Client: Our target is a MazF family transcriptional regulator from candidate division MSBL1, possibly a single domain of it: MPYTRGEVVWGPEPFKSVVRPRPWVVLSNEKHPFHGEEYLAATLTTTKRKEVIEIKEEHWIEGGAPKKSYVAPWVIITLKHGDIQEKIGKLKLDFLEKVVEDLKSYISRKND

The starting minibinder is: SKEIQREVEKLFKKARKELEKILEKAKKDPNGKEAIKDARRLISWLKIYKEEAPGGAFTKEEAKKILRALKKFFEKQGNEAAKEAEKMLKAMN

Predicted starting complex, target first:
């Protein structure tokens, strides 16, 4: 079964000599050309950094984090289905709209 | 301290194994939906702790919050691991 938008999954951090798994939230939907095989996902972190988006308790449909957590909307990767270990939660789609809006602001603008 | 952090990590590894057993049993129980939700939440907490605590991301009070949640859940499940969580909480005071 494909992972769905808003699901938080345990998957690898890329481009490291020692791969360690981290939580990622799936942002892509069924229109992704490789949906079911690949997903666009944003990182979750407990480290507050500039421009992160705080995840509040009410944003979790399932799962959760043991302390204040954030999404870094500019940390986007393609996750392969076979590299995802498991689903560990789900976030509300209303919350993800904010993540996507911030991501879009980093990629495109009217006068590019 | 390093000693307390090491003991907490050891307890959390053991607790995760117990949570996974409870989760698998709850999947087969028609009344298991709340236990599934709770176990998955706590498993995710312990995975995050394992990855970030060696880097110093968790305070003593944040570790105690996890321990209190584990104790409460294991008590509800009738699981003896609750006693280990309580013992650790007392040792951290």
């Amino acid at each position: 079964m494909p992972y769905t938008r808003g699901e938080v999954v345990w998957g690898p951090e890329p481009f490291k000599s020692v791969v360690r798994p981290r939580p990622w939230v799936v942002l892509s939907n069924e229109k992704h050309p490789f949906h079911g095989e690949e997903y666009l996902a944003a990182t979750l972190t407990t480290t507050k950094r500039k421009e992160v988006i705080e995840i509040k308790e009410e944003h979790w449909i399932e799962g959760g984090a043991p302390k204040k957590s954030y999404v870094a909307p500019w940390v986007i990767i393609t996750l392969k289905h076979g590299d995802i270990q498991e689903k560990i939660g789900k976030l509300k789609l209303d919350f993800l709209e904010k993540v996507v809006e911030d991501l879009k602001s980093y990629i495109s603008r009217k006068n590019d | 301290s390093k000693e307390i952090q090491r003991e907490v990590e050891k307890l959390f590894k053991k607790a995760r194994k117990e949570l996974e057993k409870i989760l698998e049993k709850a999947k087969k129980d028609p009344n298991g939906k709340e236990a599934i939700k709770d176990a998955r939440r706590l498993i995710s907490w312990l995975k995050i702790y394992k990855e970030e605590a060696p880097g110093g991301a968790f305070t003593k009070e944040e570790a105690k919050k996890i321990l209190r949640a584990l104790k409460k859940f294991f008590e509800k499940q009738g699981n003896e691991a609750a006693k280990e969580a309580e013992k650790m909480l007392k040792a951290m005071n």

How does it sit?

Consultant: All structures and outcomes here are computed, with no experiment behind them. The binder leads with helix 2. Its Trp45 and Ile48 cover the target's Ala65 and Pro66, and Ile48 also reaches Trp10. Binder Arg41, Lys47 and Glu51 pair with target Glu57, Glu86 and Arg20, respectively. The following loop and helix 3 meet the target's Pro66 and Lys67.

Client: Does E52D strengthen or weaken the complex?

Consultant: It is predicted to weaken it. Glu52, on binder helix 2, hydrogen-bonds to the target's Thr46. Aspartate is a carbon shorter and may not reach, though the model finds no reliable placement for this design.

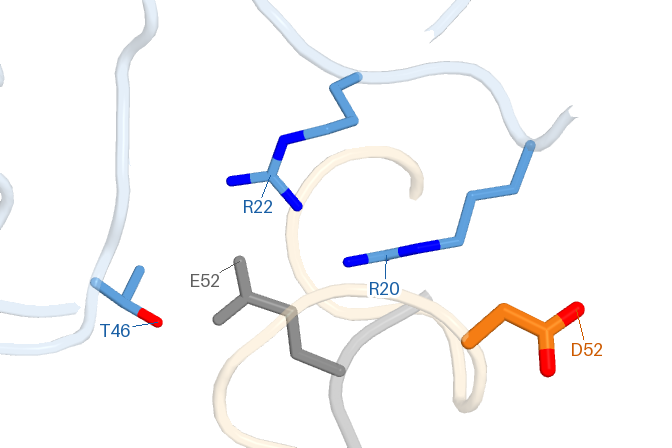
E52D near target Arg20, Arg22 and Thr46, overlaid on the earlier pose, with the old side chain gray, the new one orange and target residues blue. Here and below, any dashes link polar atoms that lie close in one sampled model; the text goes by what most predictions agree on, which may be fewer bonds.

Client: Would E51D bind less well than the starting design?

Consultant: Yes, less well, by prediction. Shortening this neighbouring glutamate could strain its salt bridge to the target's Arg20, but again the docking is uncertain.

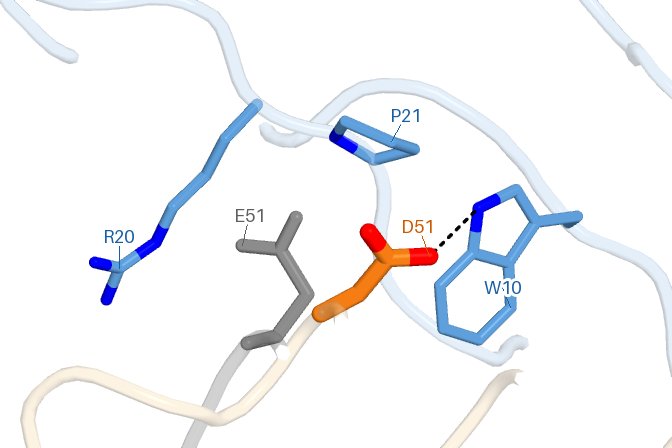
E51D with target Trp10, Arg20 and Pro21.

Client: Would W45M, E51Y and E52Q together be a step backward?

Consultant: Yes, predicted binding worsens. They remove a large ring from the target's Ala65 and Pro66, and the acids facing Arg20 and Thr46. No dependable pose emerges, and no single replacement can be blamed.

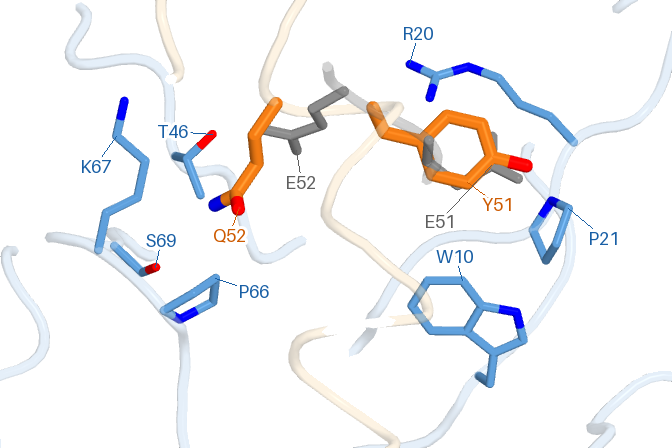
E51Y and E52Q overlaid on the earlier pose, near target Trp10, Arg20 and Thr46.

Client: E62L: good idea or bad idea for binding?

Consultant: Bad idea; modelled binding drops. The binder's Glu62, on helix 3, forms a salt bridge with the target's Lys67. Leucine cannot, which may be why the model cannot place this design convincingly.

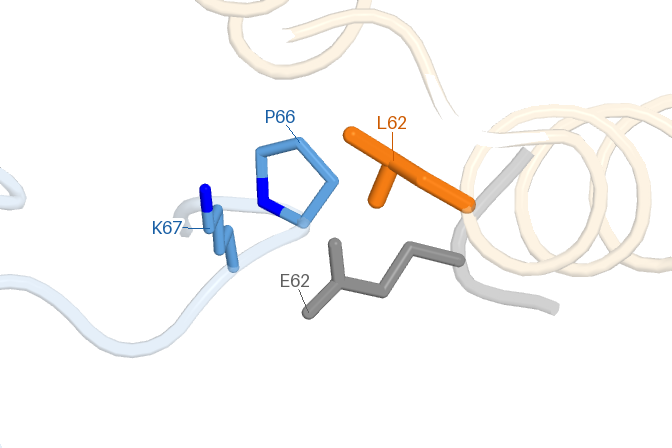
E62L with target Pro66 and Lys67.

Client: Does R40E make this a weaker binder?

Consultant: No, a much stronger one in the prediction. Arg40, on binder helix 2, has no lasting contact, while Glu40 rests against the target's Glu62. Like charges should repel, so that contact hardly explains the gain. The helix may simply seat better: binder Arg16 gains a salt bridge to target Glu86, and binder Ser44 a hydrogen bond to the Ile88 backbone, although Glu52 loses its bond to Thr46. This becomes the current lead.

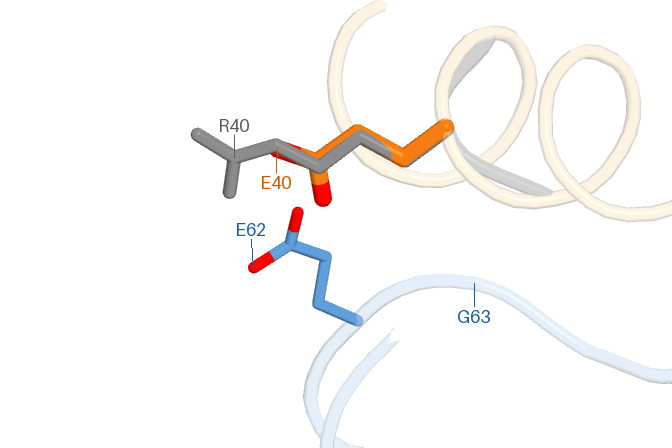
R40E near target Glu62 and Gly63, with the old binder overlaid on the new pose.

Client: Does A57G strengthen or weaken that complex?

Consultant: Neither, in the model. This binder loop residue bonds to the target's Lys67 through its backbone, which glycine does too. The lead keeps alanine.

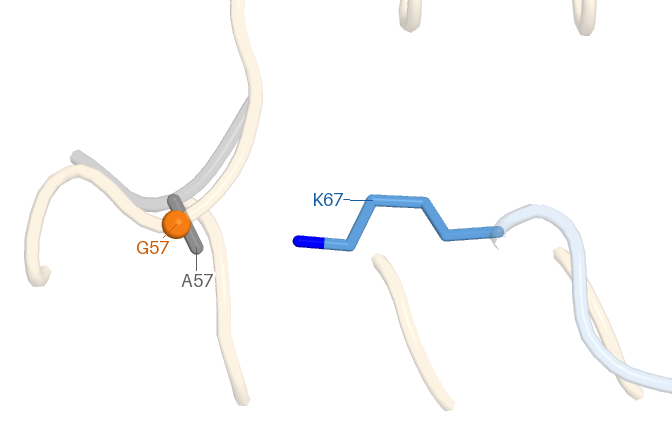
A57G with target Lys67.

Client: Would E52M bind less well than the current lead?

Consultant: Yes, it is expected to. Glu52 now lies against the target's Trp10. Methionine instead reaches Pro23, Leu44, Thr45, Thr46 and Ser69, while the binder's loop loses its bond to Lys67 and its contact with Pro66. The new packing seems to cost the loop its grip.

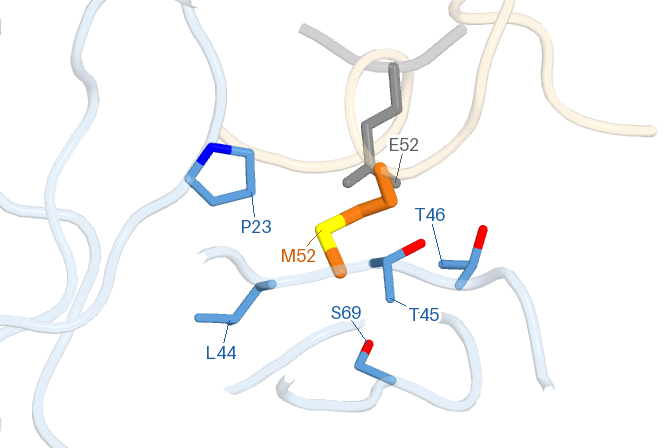
E52M among target Pro23, Leu44, Thr45, Thr46 and Ser69, with the old binder overlaid on the new pose.

Client: Would E51Y alone be a step backward?

Consultant: No, a large predicted step forward. In the current lead, Glu51 touches the target's Trp10 and Pro21 but sits near the like-charged Glu86. Tyrosine keeps both contacts and hydrogen-bonds to Glu86, plausibly turning repulsion into attraction. It is carried forward.

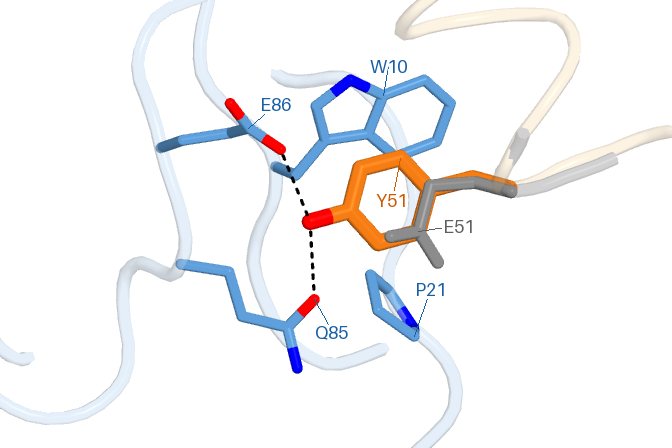
E51Y with target Trp10, Pro21, Gln85 and Glu86.

Client: With Tyr51 in place, is E52M a good or bad idea?

Consultant: Bad idea; computed binding falls. Methionine trades the target's Trp10 for Thr46, Pro66 and Lys67. Binder Tyr51 loses its bond to Glu86, and Ala57 its bond to Lys67, so methionine again appears to unsettle its neighbours.

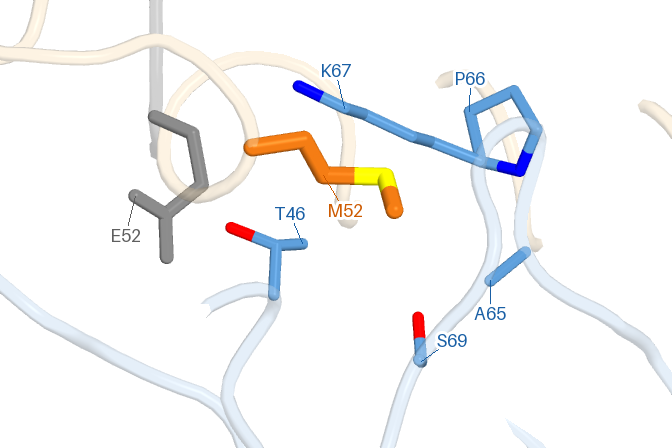
E52M near target Thr46, Pro66 and Lys67, with the old binder overlaid on the new pose.

Client: Do G55F, A57G and K87E together make a weaker binder?

Consultant: No, a stronger one, as modelled. In the binder's loop, Gly55 only grazes the target's Arg20, whereas Phe55 lies against Arg20 and Pro21. Gly57 keeps the backbone bond to Lys67, and position 87, on binder helix 4, has no regular contact either way. The ring may help, but its share is not isolated. All three enter the current lead.

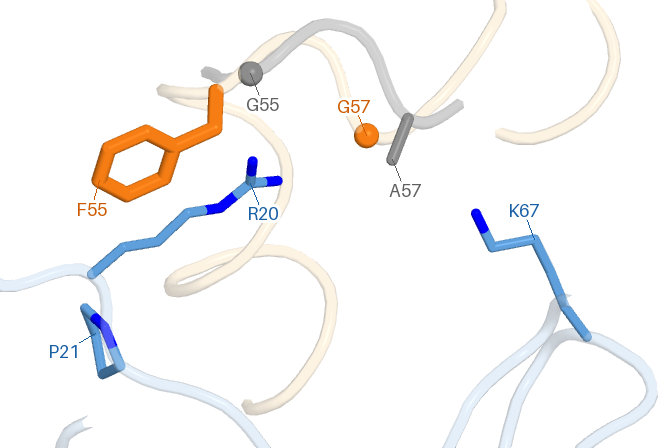
G55F and A57G with target Arg20, Pro21 and Lys67.

Client: Does E40F strengthen or weaken the complex?

Consultant: It weakens it greatly, by prediction. Phenylalanine loses touch with the target's Glu62 and the binder shifts, giving up the bonds from its Arg16 to Glu86 and its Ser44 to Ile88. Those arrived with Glu40, suggesting that it supports this seating indirectly.

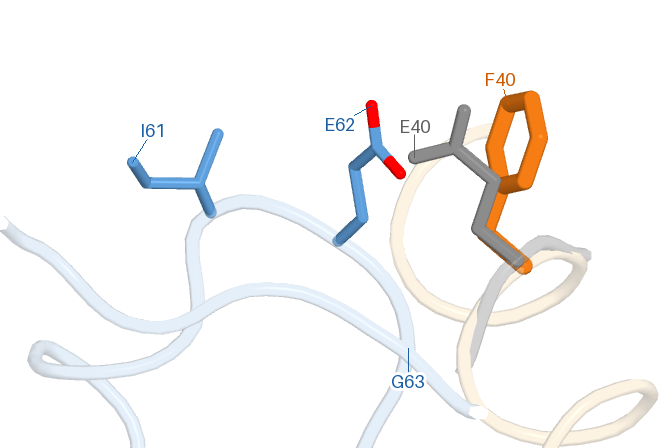
E40F near target Ile61, Glu62 and Gly63.

Client: Would E52D with F58L and I66V bind less well?

Consultant: Yes, far less well in the model. Each side chain shrinks. Asp52 leaves the target's Trp10, and Leu58 keeps Lys67 but loses Pro66, which Val66 still touches. The binder moves, and its Ile48 also leaves Trp10. Lost packing is a likely cause, though the three cannot be separated.

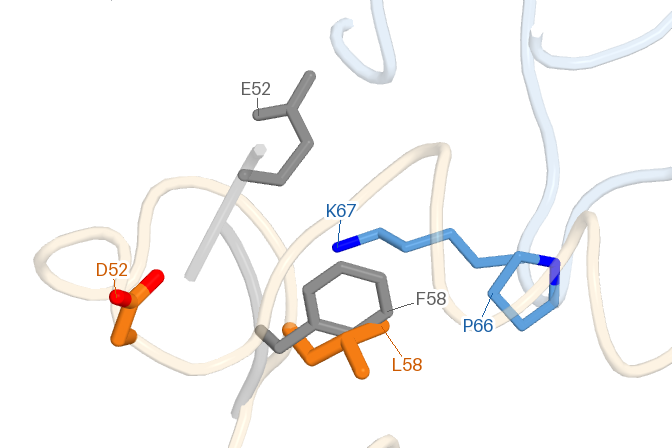
E52D and F58L near target Pro66 and Lys67, with the old binder overlaid on the new pose.

Client: Would F55K be a step backward?

Consultant: No, the prediction is more like standing still. Lysine swaps packing on the target's Arg20 and Pro21 for a hydrogen bond to the Pro21 backbone, so a ring seems optional. Phe55 stays.

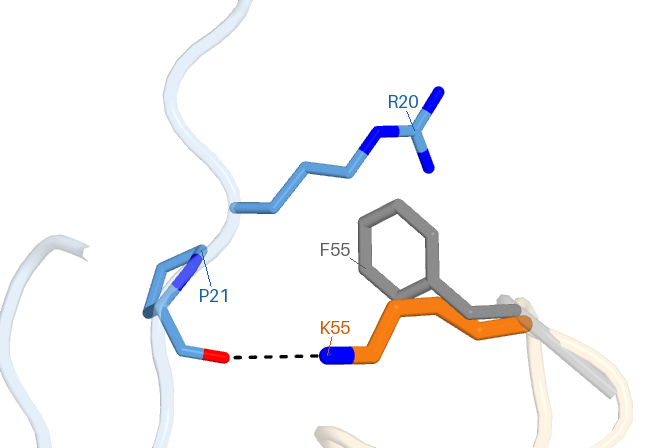
F55K with target Arg20 and Pro21.

Client: R41L: good idea or bad idea?

Consultant: Neither, really; predicted binding holds steady. Binder Arg41 now only brushes the target's Glu57, Gly63 and Gly64. Leucine settles against Gly64, but binder Ser44 loses its hydrogen bond there and Trp45 its contact, perhaps cancelling the benefit. Arg41 stays.

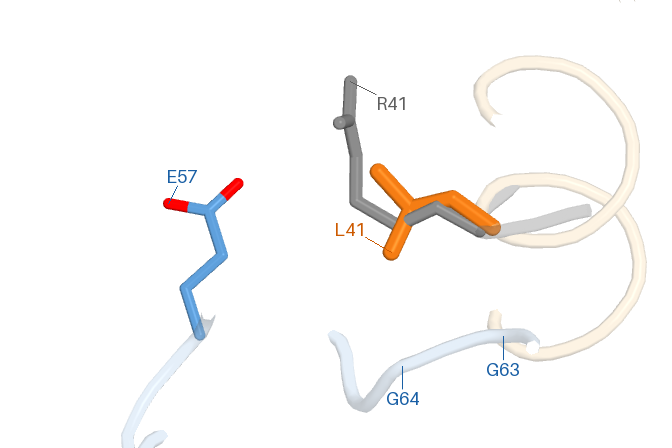
R41L with target Glu57, Gly63 and Gly64.

Client: Does I48F make this a weaker binder?

Consultant: No, computed binding is essentially unchanged. Phenylalanine keeps isoleucine's contacts with the target's Trp10, Ala65, Pro66 and Ile88 and adds Pro23. This hydrophobic patch apparently accepts a ring without rewarding it, and Ile48 stays.

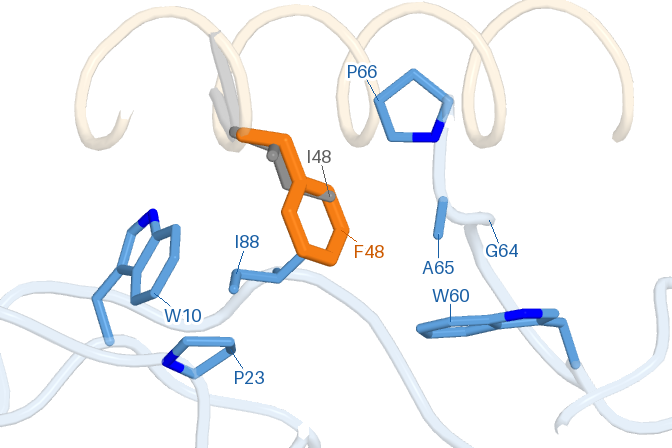
I48F among target Trp10, Pro23, Ala65, Pro66 and Ile88.

Client: Do E40R, R41D and E52F strengthen or weaken the complex?

Consultant: They are predicted to weaken it sharply, leaving no trustworthy pose. They undo the helpful Glu40, put an acid near the target's Glu57 and add bulk beside Trp10. Any of these could contribute.

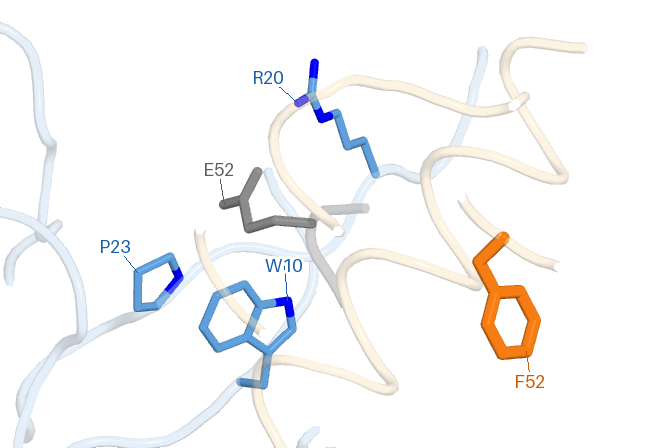
E52F overlaid on the earlier pose, near target Trp10, Arg20 and Pro23.

Client: Which design comes out best overall?

Consultant: The one carrying R40E, E51Y, G55F, A57G and K87E. Its interface is modelled with confidence, and its predicted binding far exceeds the start's: SKEIQREVEKLFKKARKELEKILEKAKKDPNGKEAIKDAERLISWLKIYKYEAPFGGFTKEEAKKILRALKKFFEKQGNEAAKEAEEMLKAMN

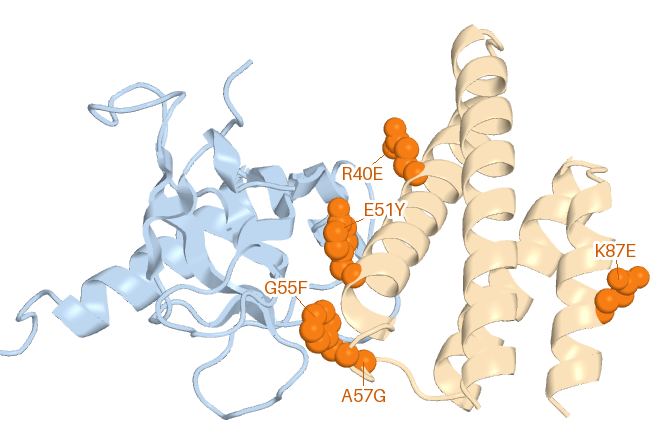
The final complex, with the target pale blue, the binder pale orange and side chains that differ from the start as orange spheres.

Client: So what does this target want from a binder?

Consultant: The predictions favor hydrophobic cover for the target's Trp10, Ala65, Pro66 and Ile88, shared among binder Trp45, Ile48 (or phenylalanine), Phe58 and Ile66. Polar contacts surround that core. Binder Ser44 bonds to the target's backbone, Arg16, Lys47 and Lys50 pair with Glu86, and binder Glu62 pairs with Lys67. The clearest gains come from tyrosine at binder position 51, which suits both Trp10 and Glu86, and glutamate at 40, whose role seems indirect. Positions 41, 55 and 57 tolerate the alternatives tried.

The predictions argue against arginine or phenylalanine at 40, an acid at 51, aspartate or methionine in place of Glu52, and leucine at 62. Shrinking 52, 58 and 66 together also fares poorly, and extra contacts appear to offer little when they displace those of neighbouring residues.